# Nanobody side chains against a β-sheet face of an SMI1/KNR4 protein

The site on this target, an SMI1/KNR4 family protein from Actinomycetes, posed a problem of mixed chemistry. Its β-strands carried phenylalanine, valine and leucine side chains next to arginine, glutamate and histidine. A binder had to cover the greasy surface without stranding the charged groups away from water or a partner.

Target sequence: MLTNGFEQHGQGGPVAAEYYCADSENGDHVDDPSEDSLFMLISDLNDTDNTFVVIQPDEDEPVWFASVAVLDEGGYEVVRRDTNRREHEVSTETAVGHIAGDLTKWLAARAS

Starting nanobody: EVQLVESGGGVVQPGGSLRLSCAASGFTLSEAFMSWVRQAPGKGPEWVSSISPRIGITLYADSVKGRFTISRDNSKNTLYLQMNSLRPEDTALYYCAKERENSFDIDYSSQGTLVTVSS

This is the structural model for those sequences.
């Protein structure tokens, strides 16, 4: 439980994150993203050449994803979609920390 | 007025391929969640595949993974479904659909094009 979110380390429990990863438009890739990693990936977004990051299972044709995209008028569009669970949420957010926290919780629920 | 006009259906042998097209008008296709849905005779609608707005994240039903590919051409405002390794159980009326915002519900759909897989 005390493992902080700054580093990925060995097997502390079920490692559902071994089955998903984050990819930014600019090519940054993070396996098993922590809340801090999501914060940094979202913070690196801009409205020109790194406009989105996508999180999805590490498989060729996934059934769920989450994404964060910069909006032209400022802020972020956050999408959470899981077809098997019939979840589809789209929100507009401005606070990167809140996005990263909410995403971390949502992603943890995929590993059920 | 929103319109979705599909084409490309027909009869094909098992193991064959077809490419369905769906031309959209009245909205920008890349700004909506778009889906392919099929309905086999005597069955309810079955979701096949979706593509997300803007980013273009693709999702597939387990029954079609590895065989079907959804794509779009934003310059033609057209959605595609490439269907490979077709099986008799893929026989169905195929529709393209625009999803209602923030929901899986279909907002608009095409009339459908029949795909028959048989020898």
């Amino acid at each position: 439980m005390l493992t902080n979110g700054f580093e990925q380390h060995g097997q502390g429990g079920p490692v559902a994150a071994e089955y998903y990863c984050a990819d930014s438009e600019n090519g940054d890739h993070v396996d098993d993203p922590s809340e801090d990693s999501l914060f940094m990936l979202i913070s690196d977004l801009n409205d020109t050449d790194n406009t989105f990051v996508v999180i999805q299972p590490d498989e060729d044709e996934p059934v769920w994803f989450a994404s964060v995209a910069v909006l032209d008028e400022g802020g972020y569009e956050v999408v959470r979609r899981d077809t098997n669970r019939r979840e589809h949420e789209v929100s507009t957010e401005t606070a990167v920390g809140h996005i990263a926290g909410d995403l971390t919780k949502w992603l943890a629920a995929r590993a059920s | 007025e929103v319109q979705l006009v599909e084409s490309g259906g027909g009869v094909v042998q098992p193991g064959g391929s077809l490419r369905l097209s769906c031309a959209a008008s009245g909205f920008t296709l890349s700004e909506a969640f778009m889906s392919w849905v099929r309905q086999a005779p005597g069955k309810g609608p079955e979701w096949v595949s979706s593509i997300s707005p803007r980013i273009g994240i693709t999702l597939y039903a387990d029954s079609v993974k590895g065989r079907f590919t959804i794509s779009r051409d934003n310059s033609k405002n057209t959605l595609y479904l490439q269907m490979n390794s077709l099986r008799p159980e893929d026989t169905a009326l195929y529709y393209c659909a625009k999803e209602r915002e923030n929901s899986f519900d279909i907002d608009y759909s095409s009339q459908g094009t029949l795909v028959t897989v048989s020898s």

The structures and effects on binding described here were computed, so they are a model's plausible guesses rather than measurements. Residues are numbered sequentially along each chain, not by an antibody scheme. In each round, a script made substitutions in the reference, meaning the best binder design so far.

## Round 1: I55M

Binder I55 rested against target F52. The I55M variant was predicted to bind the target worse and was dropped. The model could not place it reliably. Methionine is longer and more flexible than isoleucine, and may have fitted this spot less snugly.

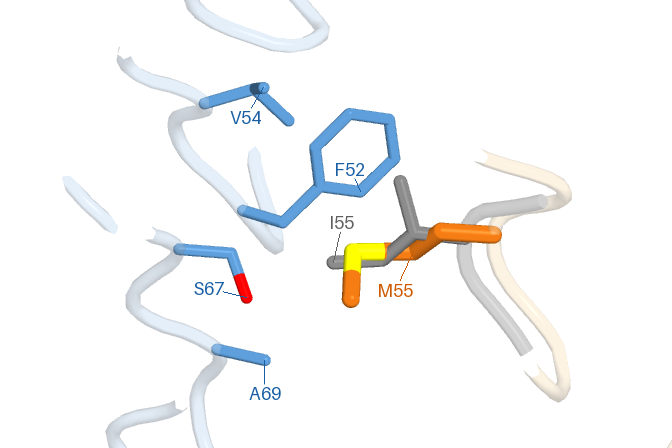
I55M beside target F52, V54, S67 and A69, with the old side chain gray, the new one orange and target residues blue. The close-ups each come from a single predicted structure, whose polar contacts are dashed; only those that persist from model to model count as bonds in the text.

## Round 2: I55A

The same isoleucine, next to target F52, was cut back to alanine. Given I55A, the model expected diminished binding, and I55 stayed. No dependable arrangement of the complex emerged. A lone methyl group was probably too short to reach the aromatic ring.

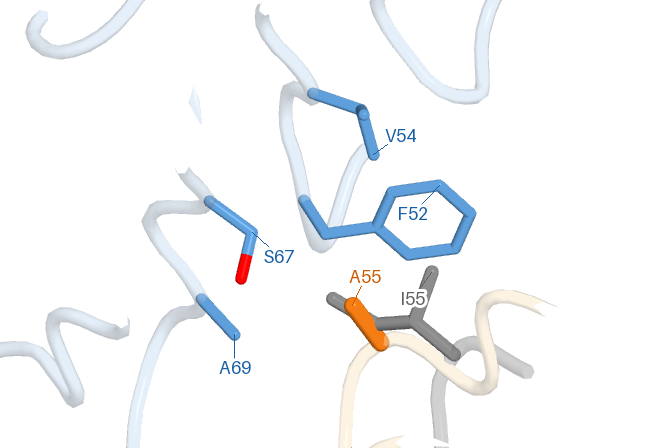
I55A near target F52, V54, S67 and A69.

## Round 3: L59V

Binder L59 lay against target V63, W64, F65 and R81. Versus the reference, the L59V variant was predicted to be the weaker binder and was discarded. Its position on the target was uncertain, but valine, one carbon shorter, may have lacked the reach to cover this patch.

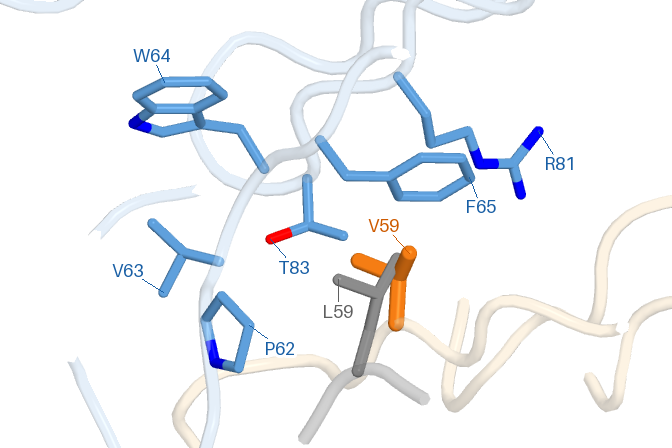
L59V with target V63, W64, F65 and R81.

## Round 4: R54Y and F104T

Binder R54 formed a salt bridge with target E77, while binder F104 sat among target R81, T83, R86, E87 and H88. Benchmarked against the reference, the variant ranked lower for predicted binding and was not kept. It gave no trustworthy contacts. Losing either the charge pair or the large ring could have been responsible.

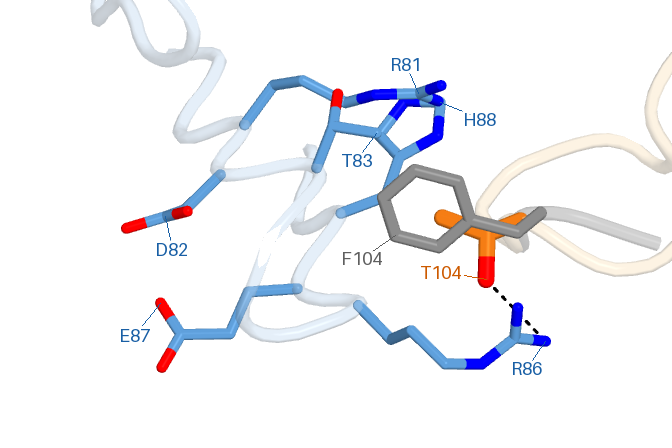
F104T among target R81, T83, R86, E87 and H88.

## Round 5: S30G and I55L

Binder S30 had no consistent contact with the target, and I55 touched target F52. In this variant, the binder's modelled hold was weaker, so the reference stood. The complex was poorly defined. Leucine branches farther from the backbone than isoleucine and may have been the wrong shape, although glycine could also have loosened its own loop.

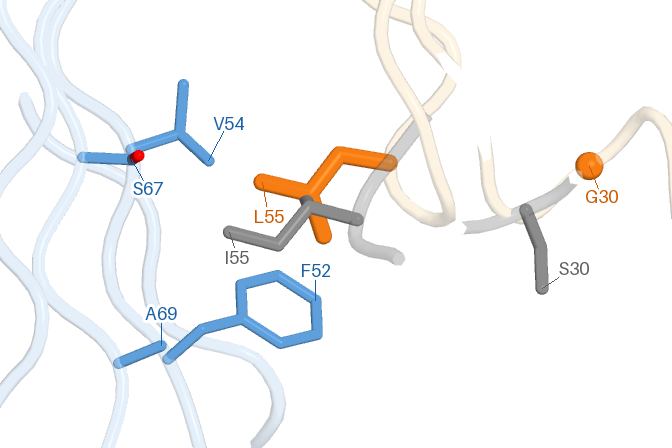
I55L and S30G, with target F52, V54, S67 and A69.

## Round 6: F104W

Binder F104 met target R81, T83, R86, E87 and H88. For F104W, the model expected binding to rise, and this variant became the reference.

The tryptophan kept those neighbors except H88. Elsewhere, the backbone of binder R100 gained a hydrogen bond to target H88, binder R54 settled against target E77, and binder L59 exchanged target W64 for T83. The broader indole ring plausibly suited the two arginines, whose flat, charged ends often stack on aromatic faces.

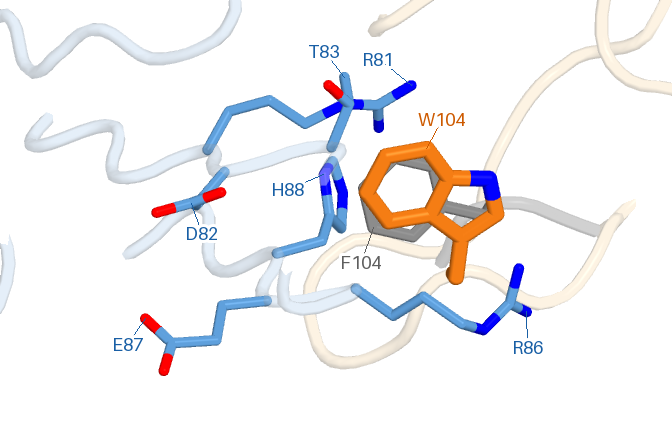
F104W among target R81, T83, R86, E87 and H88.

## Round 7: F33N and R54Y

Binder F33 covered target F65, V79, R81 and H88, and binder R54 lay along target L71 while pairing with E77. This variant was predicted to bind worse and was set aside.

N33 only grazed target R81, Y54 found no lasting partner, and the backbone hydrogen bonds from binder R100 and E101 to target H88 and V90 disappeared. Lost aromatic cover and the lost salt bridge were both plausible causes.

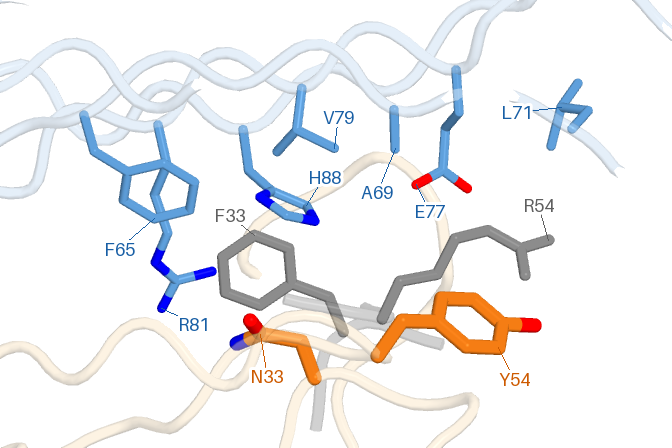
F33N and R54Y with target F65, L71, E77, V79, R81 and H88.

## Round 8: F33Y

This substitution added a hydroxyl to the binder ring covering target F65, V79, R81 and H88. Given F33Y, the model expected reduced binding, so phenylalanine remained.

Y33 retained the polar R81 and H88 but lost the hydrophobic F65 and V79. Binder S52, R54 and R100 also lost contacts. The hydroxyl probably could not be accommodated without shifting the ring.

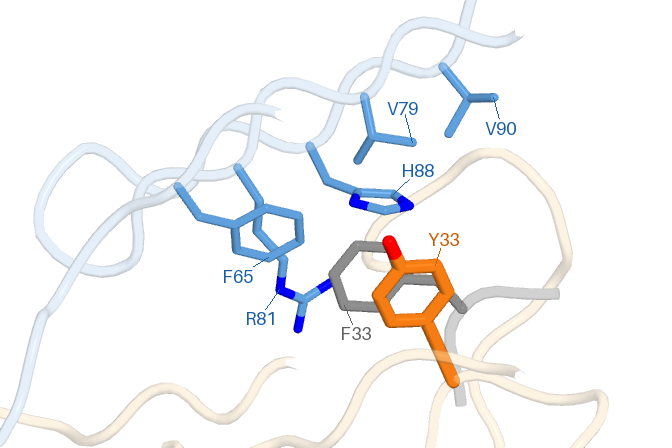
F33Y with target F65, V79, R81, H88 and V90.

## Round 9: I55V and N102D

In the reference, binder I55 touched target F52 and A69, while binder N102 merely brushed target H88, E89 and V90. The variant was predicted to be the stronger binder, and both substitutions were carried forward.

V55 still met target F52, and D102 only skimmed H88. Binder P53 gained contact with target V90, while binder W47 and L59 left target T83. Valine shares isoleucine's β-branching, which methionine, alanine and leucine lack, so that shape may have suited the position. The gain could equally have come from the new aspartate.

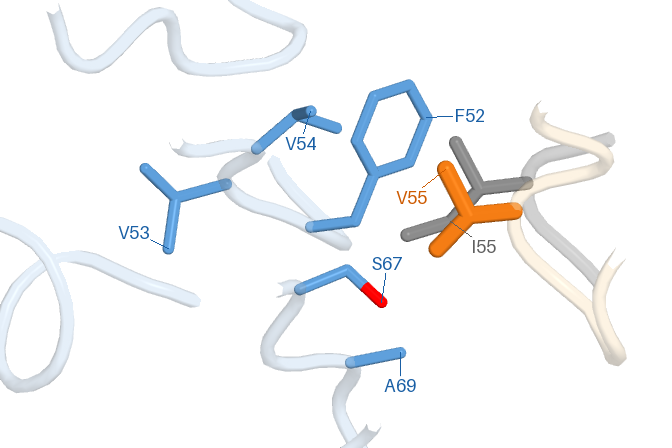
I55V beside target F52, V54, S67 and A69.

## Round 10: R100A and W104Y

Binder R100 hydrogen-bonded to target H88 through its backbone. Binder W104 lay against target R81, T83, R86 and H88, with its backbone bonded to R86. Compared with the reference, the variant ranked lower for computed binding and was dropped.

A100 scarcely reached H88, and binder P53 lost target E77. Y104 stayed in the same region and formed hydrogen bonds to R81 and the T83 backbone. These perhaps failed to make up for the smaller ring, though this round alone could not separate the substitutions.

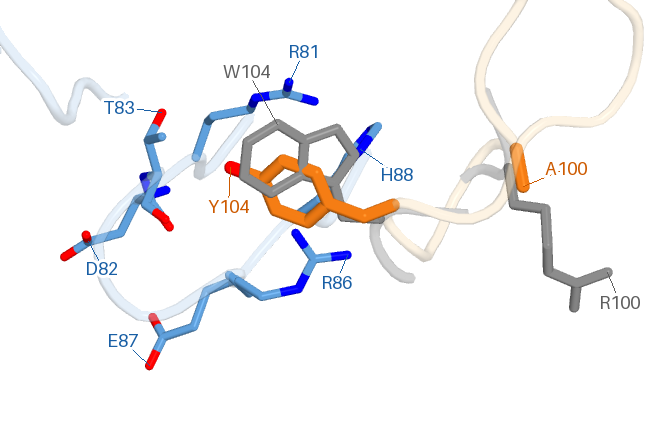
W104Y and R100A with target R81, T83, R86, E87 and H88.

## Round 11: R54K

Binder R54 leaned on target L71 and formed the salt bridge with E77. In the R54K variant, the predicted hold on the target was far weaker, and arginine stayed. The model found no convincing placement. Since lysine is also positive, charge alone seemed insufficient, and arginine's reach and flat guanidinium group probably mattered.

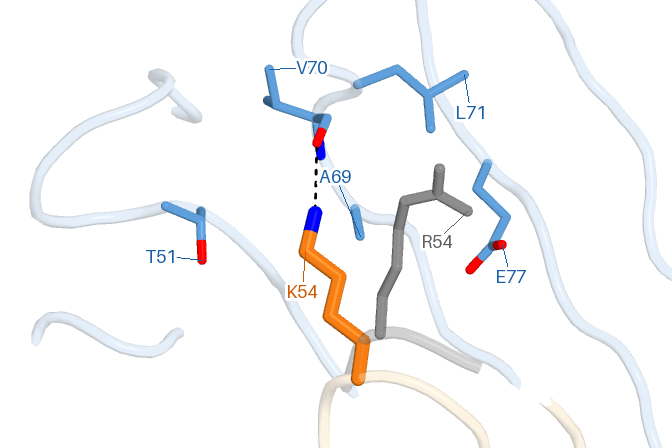
R54K near target A69, L71 and E77.

## Round 12: R100A

Binder R100, whose backbone bonded to target H88, was now changed alone. For R100A, the model expected binding to hold about level, and the reference was retained.

Alanine made the same backbone bond, suggesting that the arginine side chain contributed little. This pointed to W104Y as the likelier cause of the loss in round 10.

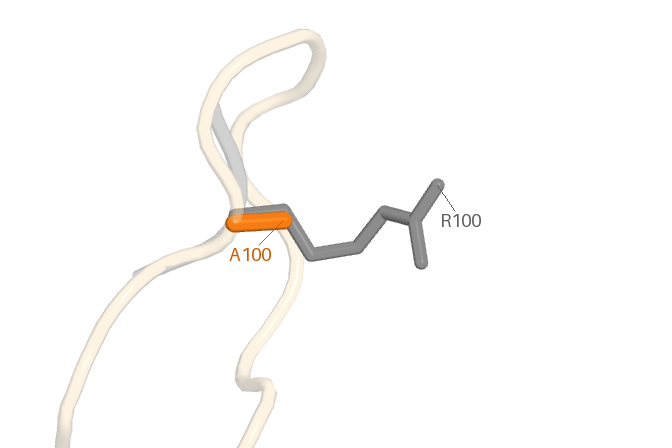
R100A, with no target residue close enough to be drawn.

## Round 13: S52R and L59R

Binder S52 and L59 both touched target F65, and L59 also met target R81. The double variant was predicted to bind far worse and was rejected. It could not be positioned with confidence. Two long, cationic side chains may have crowded F65 or been repelled by R81.

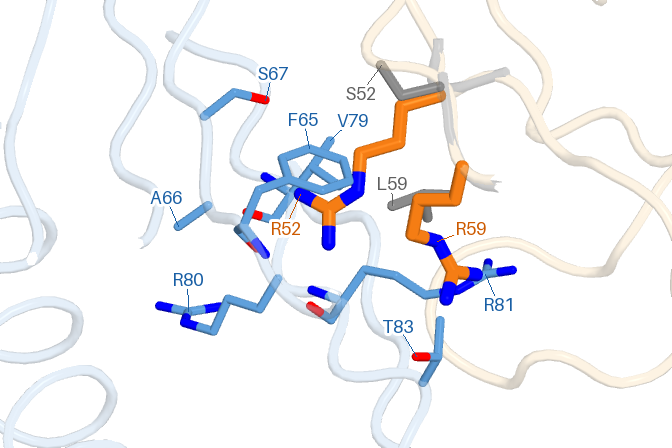
L59R and S52R, laid onto the earlier design's pose, with target F65, S67, V79 and R81.

## Round 14: E99Y

Binder E99 formed a salt bridge with target R81. Given E99Y, the model expected greatly diminished binding, so glutamate was kept. No reliable complex resulted. With binder F33, L59 and W104 gathered around it, R81 probably needed a countercharge that bulky, neutral tyrosine could not supply.

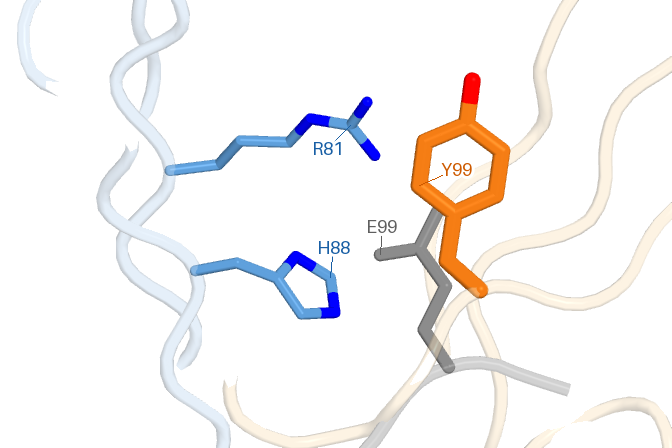
E99Y beside target R81 and H88.

## Round 15: S50G and I57V

Binder S50 hydrogen-bonded to target R81, and binder I57 rested on target V54 and F65. Versus the reference, the variant was the stronger predicted binder and replaced it.

G50 made no persistent contact, while V57 kept both hydrophobic neighbors. The contacts did not explain the gain, and neither substitution was tested alone.

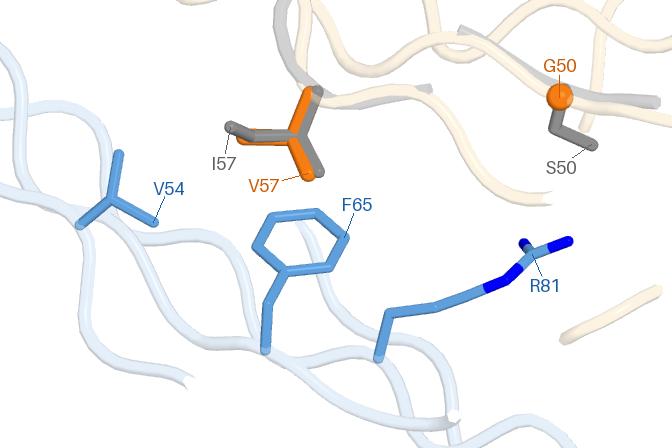
I57V and S50G with target V54, F65 and R81.

## Round 16: P53T

Binder P53 nestled against target E77, V79 and V90. Set against the reference, P53T ranked far lower for predicted binding and was not adopted.

T53 hydrogen-bonded to E77 but left both valines. Despite new hydrogen bonds elsewhere, binder F33 lost target V79, and binder K65 lost its salt bridge with target E61. Proline likely provided both a nonpolar surface and a stiff loop.

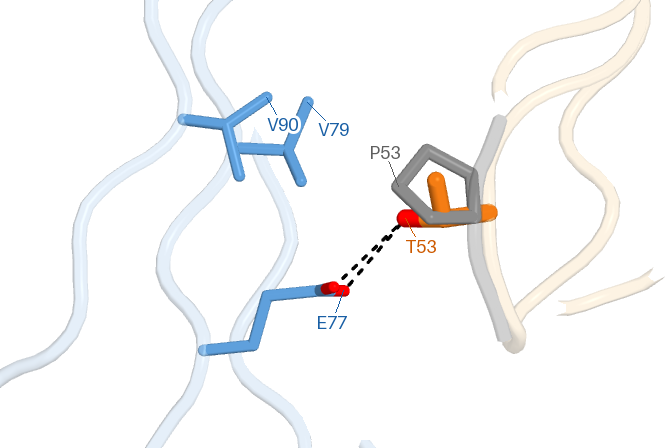
P53T with target E77, V79 and V90.

## The resulting design

The best design came from round 15 and carried S50G, I55V, I57V, N102D and F104W. Its predicted binding ranked far above that of the starting nanobody, although the modelled interface was only moderately confident.

Final sequence: EVQLVESGGGVVQPGGSLRLSCAASGFTLSEAFMSWVRQAPGKGPEWVSGISPRVGVTLYADSVKGRFTISRDNSKNTLYLQMNSLRPEDTALYYCAKEREDSWDIDYSSQGTLVTVSS

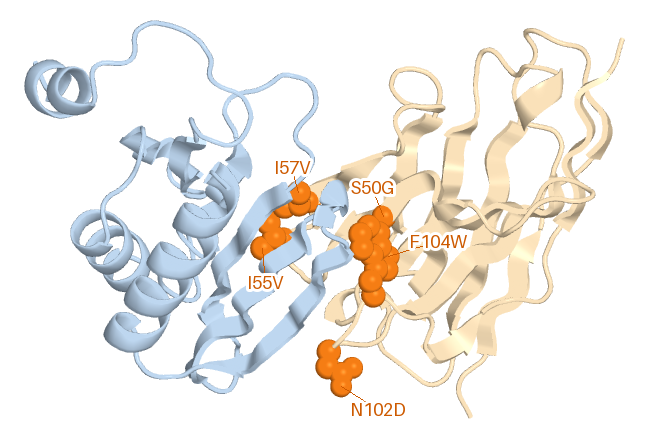
The whole final complex, with the target pale blue, the binder pale orange and side chains that differ from the start as orange spheres.

## What this target wants from a binder

The predictions favored surrounding target R81 with nonpolar surface and a countercharge: phenylalanine at binder position 33, leucine at 59, tryptophan at 104 and glutamate at 99. Near target E77, they favored proline at binder position 53 and arginine at 54. Compact β-branched residues at 55 and 57 suited the patch formed by target F52, V54 and F65, although each valine arrived alongside another substitution. Binder positions 100 and 101 hydrogen-bonded to target H88 and V90 through the backbone, and the side chain at 100 appeared dispensable.

The predictions disfavored polar groups at 33, smaller side chains at 59 or 104, paired arginines beside target F65, and replacement of P53, R54 or E99. Even conservative substitutions such as F33Y and R54K lowered expected binding, and new hydrogen bonds did not rescue variants that gave up nonpolar surface.